# Minibinder swaps against a Rhodospirillales DUF736 protein

The target was a DUF736 domain-containing protein from Rhodospirillales.

Target sequence: MTRQGKEPVIMKTNRLIIGADGNGEGNYTSLRQSITFLFEKNPDHKATDSNSPSHLVHLKGNGGAFEAGAAWTKTVQEGPNRGAKFFSFSVDDPSFDTPLNLTAFVLVKAKDKDDCTEYEVVWRRPRRDAA

Starting binder: NMSEQEEIEKFYQELMKKYGKKAEELMEAYKKGKISKRELAMEIAKLLLSEEEQKEFEEESLMRIDFMEDAEDAVFMAAEGAYRILKERQ

Predicted starting complex, target first:
Amino acid sequence: MTRQGKEPVIMKTNRLIIGADGNGEGNYTSLRQSITFLFEKNPDHKATDSNSPSHLVHLKGNGGAFEAGAAWTKTVQEGPNRGAKFFSFSVDDPSFDTPLNLTAFVLVKAKDKDDCTEYEVVWRRPRRDAA
Amino acid sequence: NMSEQEEIEKFYQELMKKYGKKAEELMEAYKKGKISKRELAMEIAKLLLSEEEQKEFEEESLMRIDFMEDAEDAVFMAAEGAYRILKERQ
């Protein structure tokens, strides 16, 4: 961390940062594209409904951000990280050949209520027989 | 790196070409509850890595497997972890 100024707003490649307010910003870079996305808390989220997304996902484009997908908070079901939360999310746009399916899992937990949580963003391959 | 994801994809395709039958058997064993998701990932790593490299995979990559929702994602993530270890040593 530099003292002269902050690092650029854009974090490392393939990262999501969730702030104390529950909203966030992230990026994903692939061979053909680099996207910046925003996580907005879903005000209508129902934690007891597995189909209820925890966030709405926006893509930054010309003229601002637009809603392009949704994210679900998931819980690790097995292994030493059982119980840990992560996100499963997707975004789509008419310019995409197929929806972009992504997973975000915790790299650095917030140390207190004012800190951010940092996640790594990875691409999930579409299942072939699902097409 | 802009080309890194393409290299990982190519590495994964080569794994599936050479070991695809074994990978399918391991995924089926996981789906039937005979092995855990981490055991599936370690068996994939054993096909690709030396014993020393397998220790590094266990320490640095294996936790990512917990966040994969199905067997196919777990195999891909295991291949990615192995790729990164092998690239470090070039």
């Amino acid at each position: 961390m530099t003292r002269q100024g902050k690092e650029p707003v854009i974090m490392k490649t393939n990262r999501l940062i969730i702030g104390a307010d529950g909203n966030g910003e992230g990026n994903y870079t692939s061979l053909r594209q680099s996207i910046t996305f925003l996580f907005e808390k879903n005000p209508d989220h129902k934690a007891t409904d597995s189909n209820s997304p925890s966030h709405l996902v926006h893509l930054k484009g010309n003229g601002g951000a637009f809603e392009a997908g949704a994210a679900w908070t998931k819980t690790v079901q097995e292994g030493p990280n059982r119980g840990a939360k992560f996100f499963s999310f997707s975004v789509d746009d008419p310019s995409f050949d197929t929806p972009l399916n992504l997973t975000a899992f915790v790299l650095v937990k917030a140390k207190d209520k004012d800190d951010c949580t940092e996640y790594e963003v990875v691409w999930r391959r579409p299942r072939r027989d699902a097409a | 790196n802009m080309s890194e994801q393409e290299e990982i994809e190519k590495f994964y395709q080569e794994l599936m070409k050479k070991y695809g039958k074994k990978a399918e058997e391991l995924m089926e064993a996981y789906k039937k509850g005979k092995i855990s998701k981490r055991e599936l990932a370690m068996e994939i790593a054993k096909l690709l890595l030396s014993e020393e490299e397998q220790k590094e995979f266990e320490e640095e990559s294996l936790m990512r497997i917990d966040f994969m929702e199905d067997a196919e994602d777990a195999v891909f993530m295991a291949a990615e972890g192995a790729y990164r270890i092998l690239k470090e040593r070039q």

None of these binders was made or assayed, so every structure and every effect on binding is a prediction.

## Helix 3 and the loop that follows it

The first candidate carried M63F, in binder helix 3, where the methionine only grazed target N81 and F105. The swap was predicted to be beneficial and was carried forward. The new phenylalanine packed against target F105, which suggested that a rigid ring made a better partner for that aromatic side chain than a flexible methionine did.

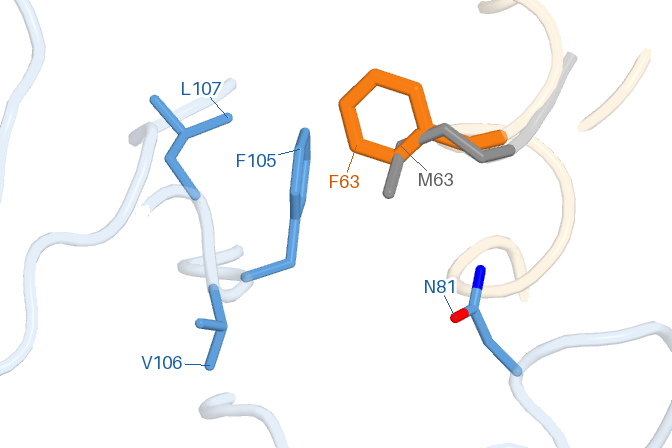
M63F beside target N81 and F105, with the old side chain in gray, the new one in orange and target residues in blue. Here and below, any dashes link polar atoms that lie close in one sampled model; the description keeps to bonds found in a majority of the models.

F63L then exchanged the ring resting on target F105 for leucine. This candidate scored below the best design so far, and F63 stayed. No reliable bound arrangement emerged. With both leucine and methionine behind phenylalanine, the position appeared to need the size or flat face of a ring as well as hydrophobicity.

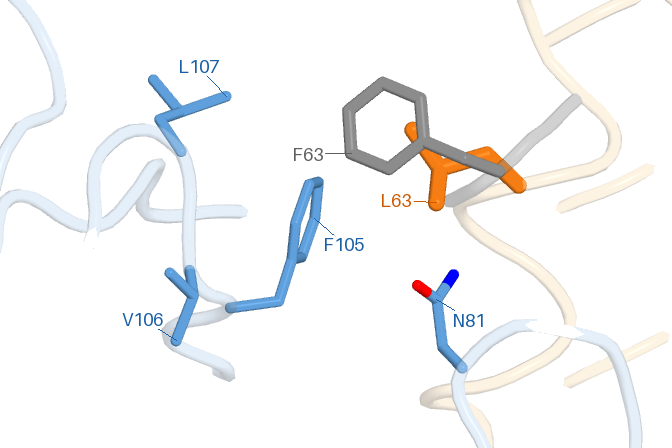
F63L, shown with target N81, F105, V106 and L107.

In the binder loop after helix 3, E69Y replaced a glutamate that formed a salt bridge with target K74. It was predicted to be very harmful and was dropped. The binder could not be placed on the target with confidence, plausibly because a neutral tyrosine could not supply the charge that had paired with the lysine.

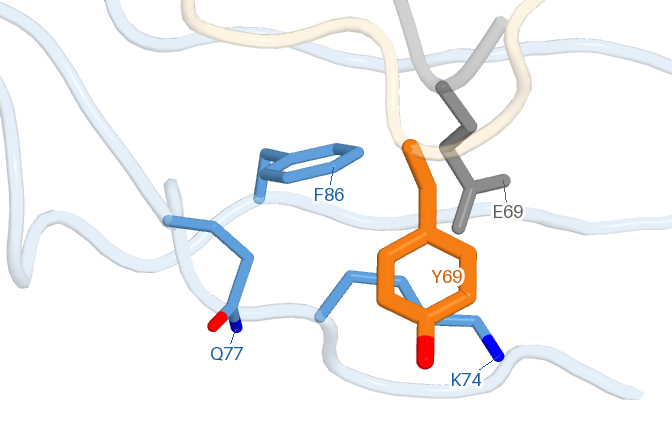
E69Y near target K74, Q77 and F86.

Binder R64, in helix 3, lay against target F105 and made a salt bridge with target E120. Swapping it for methionine, R64M, was predicted to diminish binding greatly, so the arginine remained. The modelled complex was too uncertain to read. Methionine can mimic the hydrocarbon stem of arginine but not its charged tip, making the lost pairing with E120 the likely cost.

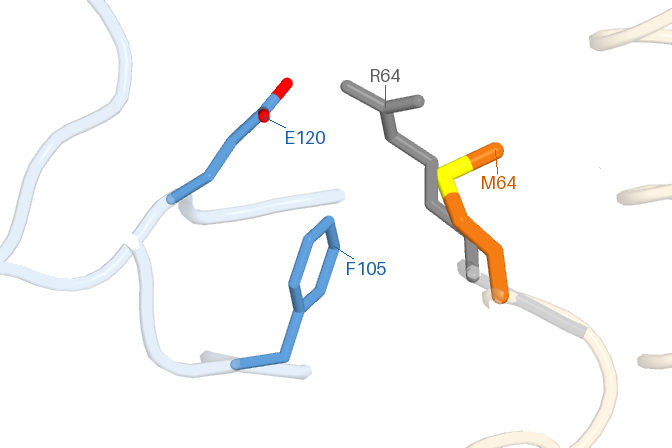
R64M with target F105 and E120.

## Helices 3 and 4 and the binder's N-terminal end

M77R changed a residue of binder helix 4 that leaned on target V122. The candidate scored above the best design so far and replaced it. Arginine preserved the V122 contact and added a hydrogen bond to the backbone of target W123, while binder D70 took over from E72 in packing against target R127. The gain probably came from a side chain able to pack with its stem and donate a hydrogen bond with its tip.

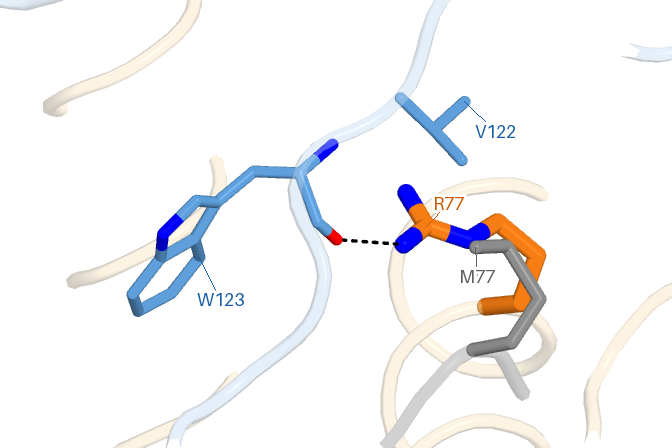
M77R alongside target V122 and W123.

Near the binder's N-terminus, M2N altered a loop residue with no consistent target contact. The swap was predicted to be neutral and was not adopted. The asparagine rested on target L31 and hydrogen-bonded to its backbone. Elsewhere, binder E69 gained a hydrogen bond to target S88, and binder E72 came close to the similarly charged target D129. That repulsion may have offset the gains, or contacts from a mobile chain end may have been worth little.

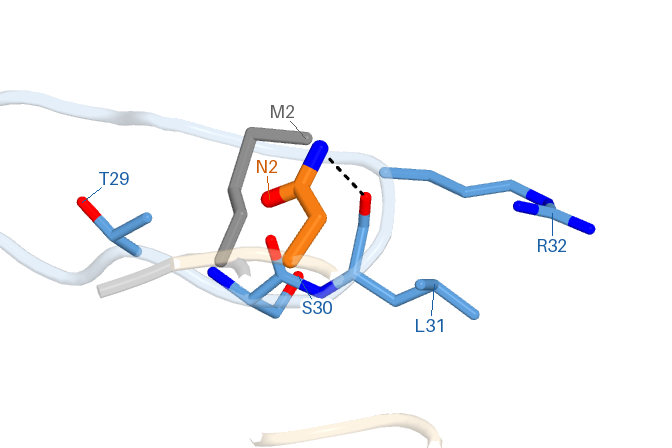
M2N next to target T29, S30, L31 and R32.

F67N put asparagine in place of a helix 3 ring that nestled among target V76, N81, F86 and F105. By the score it was far inferior, and F67 was retained. The prediction gave no dependable binding geometry. A small polar amide presumably could not cover this mostly hydrophobic patch as the ring had.

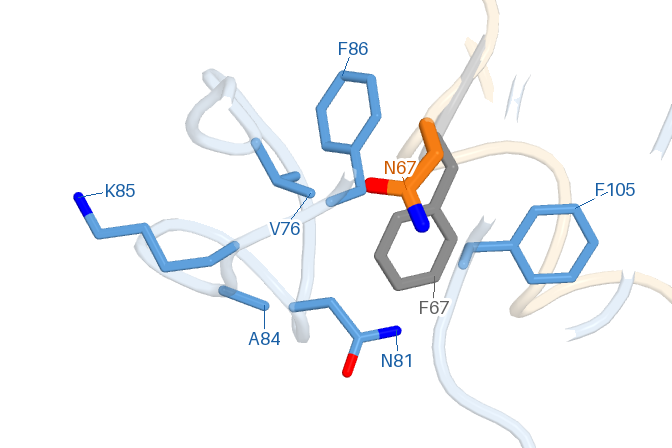
F67N, overlaid on the earlier design's pose, among target V76, N81, F86 and F105.

In binder helix 1, Q5M replaced a glutamine that brushed target N14, Y28, T29 and S30. It was predicted to boost binding and became part of the best design so far. Methionine packed against target W123, and a nonpolar chain of similar length probably suited the tryptophan ring better than an amide did.

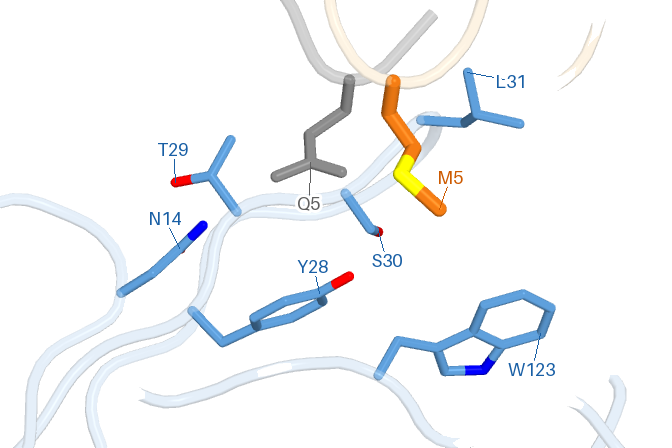
Q5M with target N14, Y28, T29, S30 and W123.

## Helices 1, 2 and 4 and the target's loops

Binder K37, in helix 2, packed against target E78 and hydrogen-bonded to it through its own backbone. The swap K37R was predicted to be strongly deleterious and was discarded. No trustworthy complex was obtained. The earlier contacts did not explain this, since arginine retains both the charge and the backbone, although its broader tip may have fitted poorly.

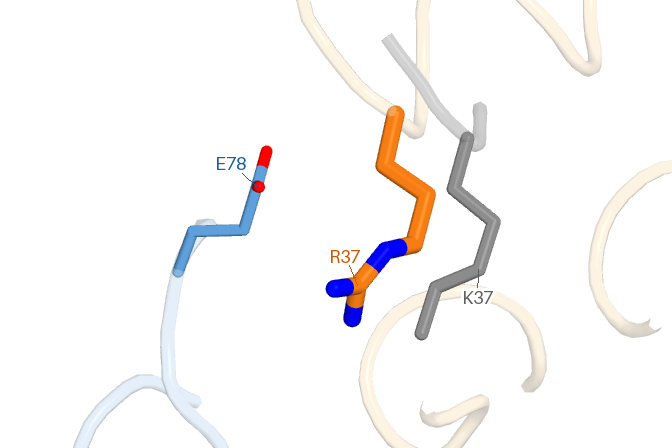
K37R beside target E78.

D73P introduced proline into binder helix 4, where the aspartate hydrogen-bonded to the backbone of target R125. This candidate scored far below the best design so far, leaving D73 in place. Its position on the target was unresolved. Proline lacks both the carboxylate and a backbone NH, so it probably removed the hydrogen bond and may also have distorted the helix.

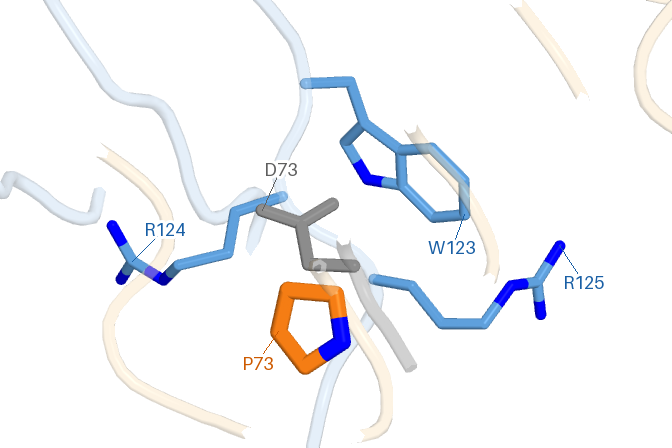
D73P near target W123, R124 and R125.

The tyrosine replaced in Y12I, on binder helix 1, lay against target R125. The swap was predicted to be harmful and was not kept. Isoleucine made no lasting contact with the target, probably because its short, branched side chain could not reach the arginine or offer it a flat aromatic face.

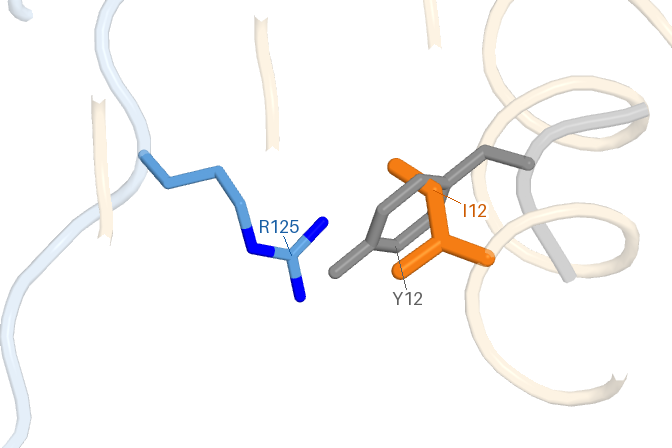
Y12I with target R125.

Farther along helix 1, E24D shortened a glutamate that had no regular partner on the target. The candidate was superior by the score and became the best design so far. The aspartate formed a salt bridge with target R128. In addition, binder E72 hydrogen-bonded to the backbone of R128, and binder D73 packed against target R125. Because the charge was unchanged, the benefit seemed geometric, with the shorter acid perhaps helping the target's arginine-rich tail settle along helix 4.

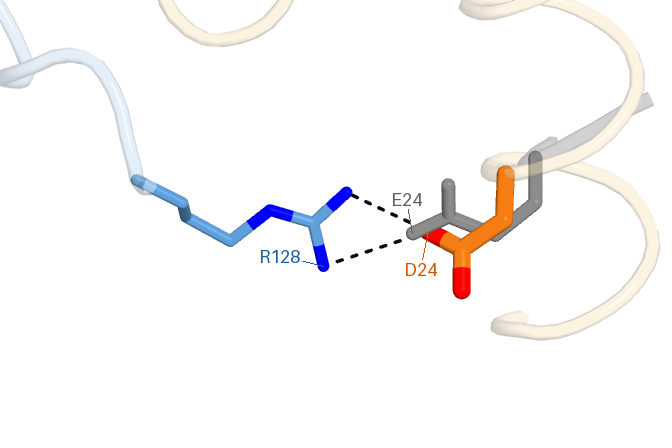
E24D with target R128.

## Around the target's strands and the edges of the interface

E69F placed phenylalanine at the binder loop position where glutamate paired with target K74 and rested on target F86. Binding was predicted to diminish sharply, and the swap was rejected. The candidate had no well-defined placement. A ring might in principle have packed with F86, but the result echoed the tyrosine swap and suggested that aromatic surface could not stand in for the salt bridge.

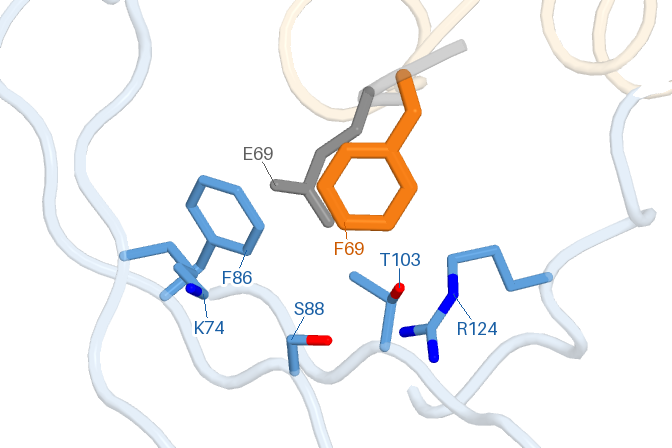
E69F among target K74, F86, S88, T103 and R124.

With F67D, aspartate replaced the helix 3 ring that contacted target V76, N81, F86 and F105. The swap was predicted to be highly deleterious and was set aside. No convincing bound structure resulted. As with asparagine, the loss of a large nonpolar surface was the likely cause, and burying a charge could have added a further penalty.

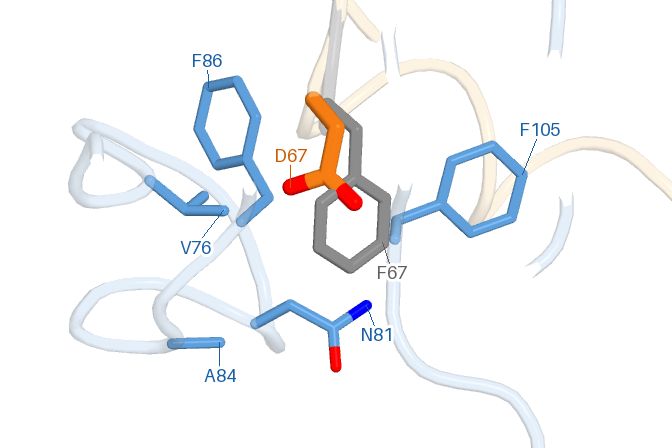
F67D, overlaid on the earlier design's pose, with target V76, N81, A84, F86 and F105.

M5D changed the helix 1 methionine, which in the best design so far only skimmed target Y28, T29 and S30 and no longer packed on W123. The candidate scored far below that design, so M5 stayed. Aspartate did pack against target S30, and the contacts alone did not account for the drop. The cost of stripping water from a carboxylate, or aspartate's lower helix propensity, may have contributed.

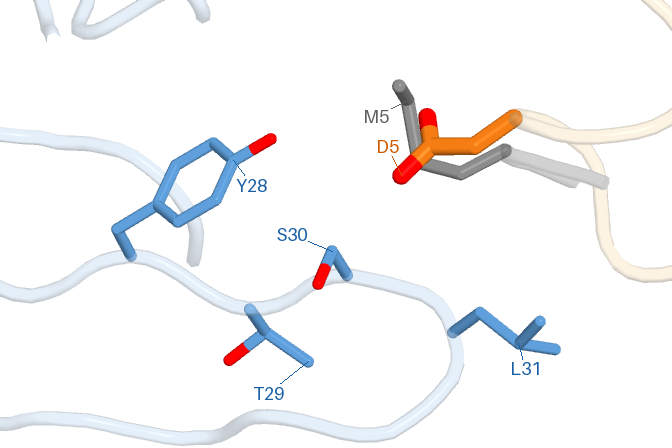
M5D beside target Y28, T29, S30 and L31.

On binder helix 4, F76L substituted leucine for a ring that lay against both target W123 and R125. It was predicted to be very harmful, and F76 was kept. Leucine held on to W123 but not R125. Also lost were the salt bridge from binder D24 to target R128, the hydrogen bond from binder E72 to that arginine's backbone, and the packing of binder D73 on R125. The ring therefore seemed to position the target's tail for other binder residues.

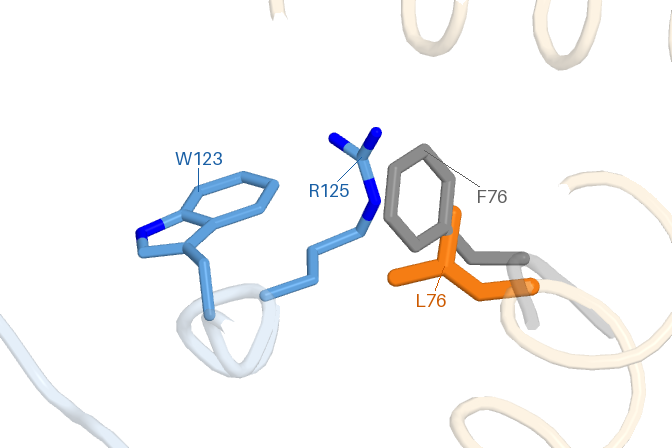
F76L with target W123 and R125.

M5T put threonine where the binder's methionine lightly touched target Y28, T29 and S30. The score marked this candidate as far inferior, and it was not taken forward. Threonine made only glancing contact with T29 and S30, and binder D73 lost its packing against target R124. Since glutamine, aspartate and threonine all trailed methionine, a long nonpolar side chain appeared to be preferred, though the sparse contacts left the size of the effect unexplained.

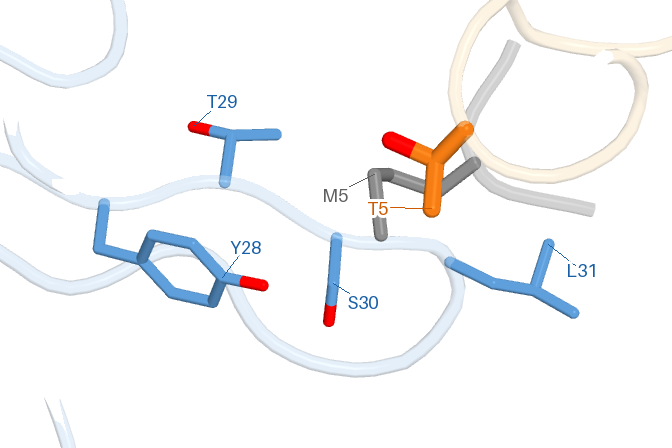
M5T near target Y28, T29, S30 and L31.

S50T added a methyl group to a binder loop serine that had no persistent contact with the target. The swap was predicted to be harmless but no help, so serine remained. Threonine likewise stayed out of the interface, which probably explained the indifference. Binder F63 picked up a contact with target L107, without an evident benefit.

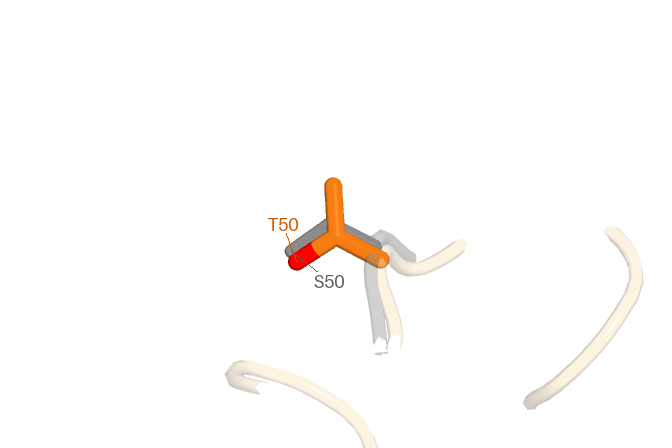
S50T, with no target residue near enough to be drawn.

E69G removed the binder loop side chain that bridged to target K74 and packed against target F86. It was predicted to be severely deleterious, and E69 was retained. The binding mode could not be modelled reliably. Glycine may have loosened the loop, but what it shared with tyrosine and phenylalanine was the missing negative charge, which pointed to the K74 salt bridge more than to side-chain size.

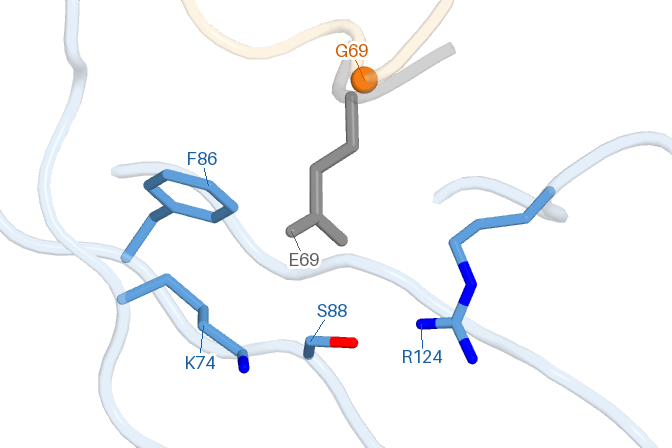
E69G with target K74, F86, S88 and R124.

## The whole interface

The best design overall combined M63F, M77R, Q5M and E24D. It scored far above the starting binder, and its interface was predicted with confidence.

Final binder: NMSEMEEIEKFYQELMKKYGKKADELMEAYKKGKISKRELAMEIAKLLLSEEEQKEFEEESLFRIDFMEDAEDAVFRAAEGAYRILKERQ

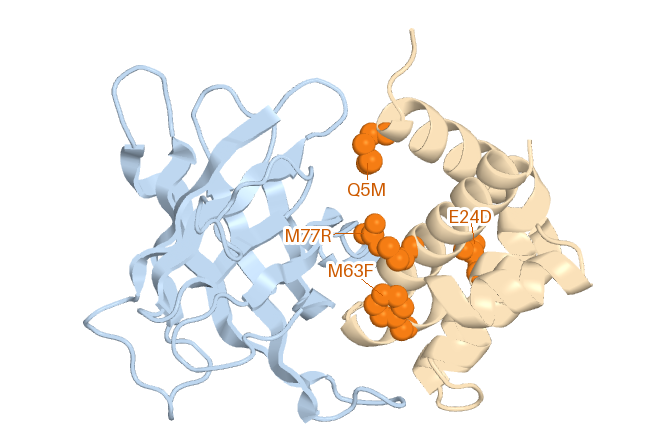
The final complex, with the target in pale blue, the binder in pale orange and side chains that differ from the start as orange spheres.

On the target's strands, the predictions favored aromatic packing bordered by complementary charges. Binder F67 covered the patch around target V76, F86 and F105, and binder F63 added a ring against F105. Beside them, binder R64 paired with target E120 and binder E69 with target K74. At the neighboring target loop, binder K37 was preferred to arginine against E78. Binder Y30, R38 and D66 met target E78, P80 and N81 respectively, but were never varied.

Along the target's C-terminal stretch, the predictions favored rings at binder positions 12 and 76 against target R125, and aspartate at position 24 opposite target R128. They also favored binder D73 and R77, which hydrogen-bonded to the target's backbone. Methionine did best of the residues tried at binder position 5, despite its light contact.

The changes to avoid, by these predictions, were trading interface rings for aliphatic or small polar side chains, removing the charge at binder position 64 or 69, placing proline at 73, and putting a short polar residue at 5.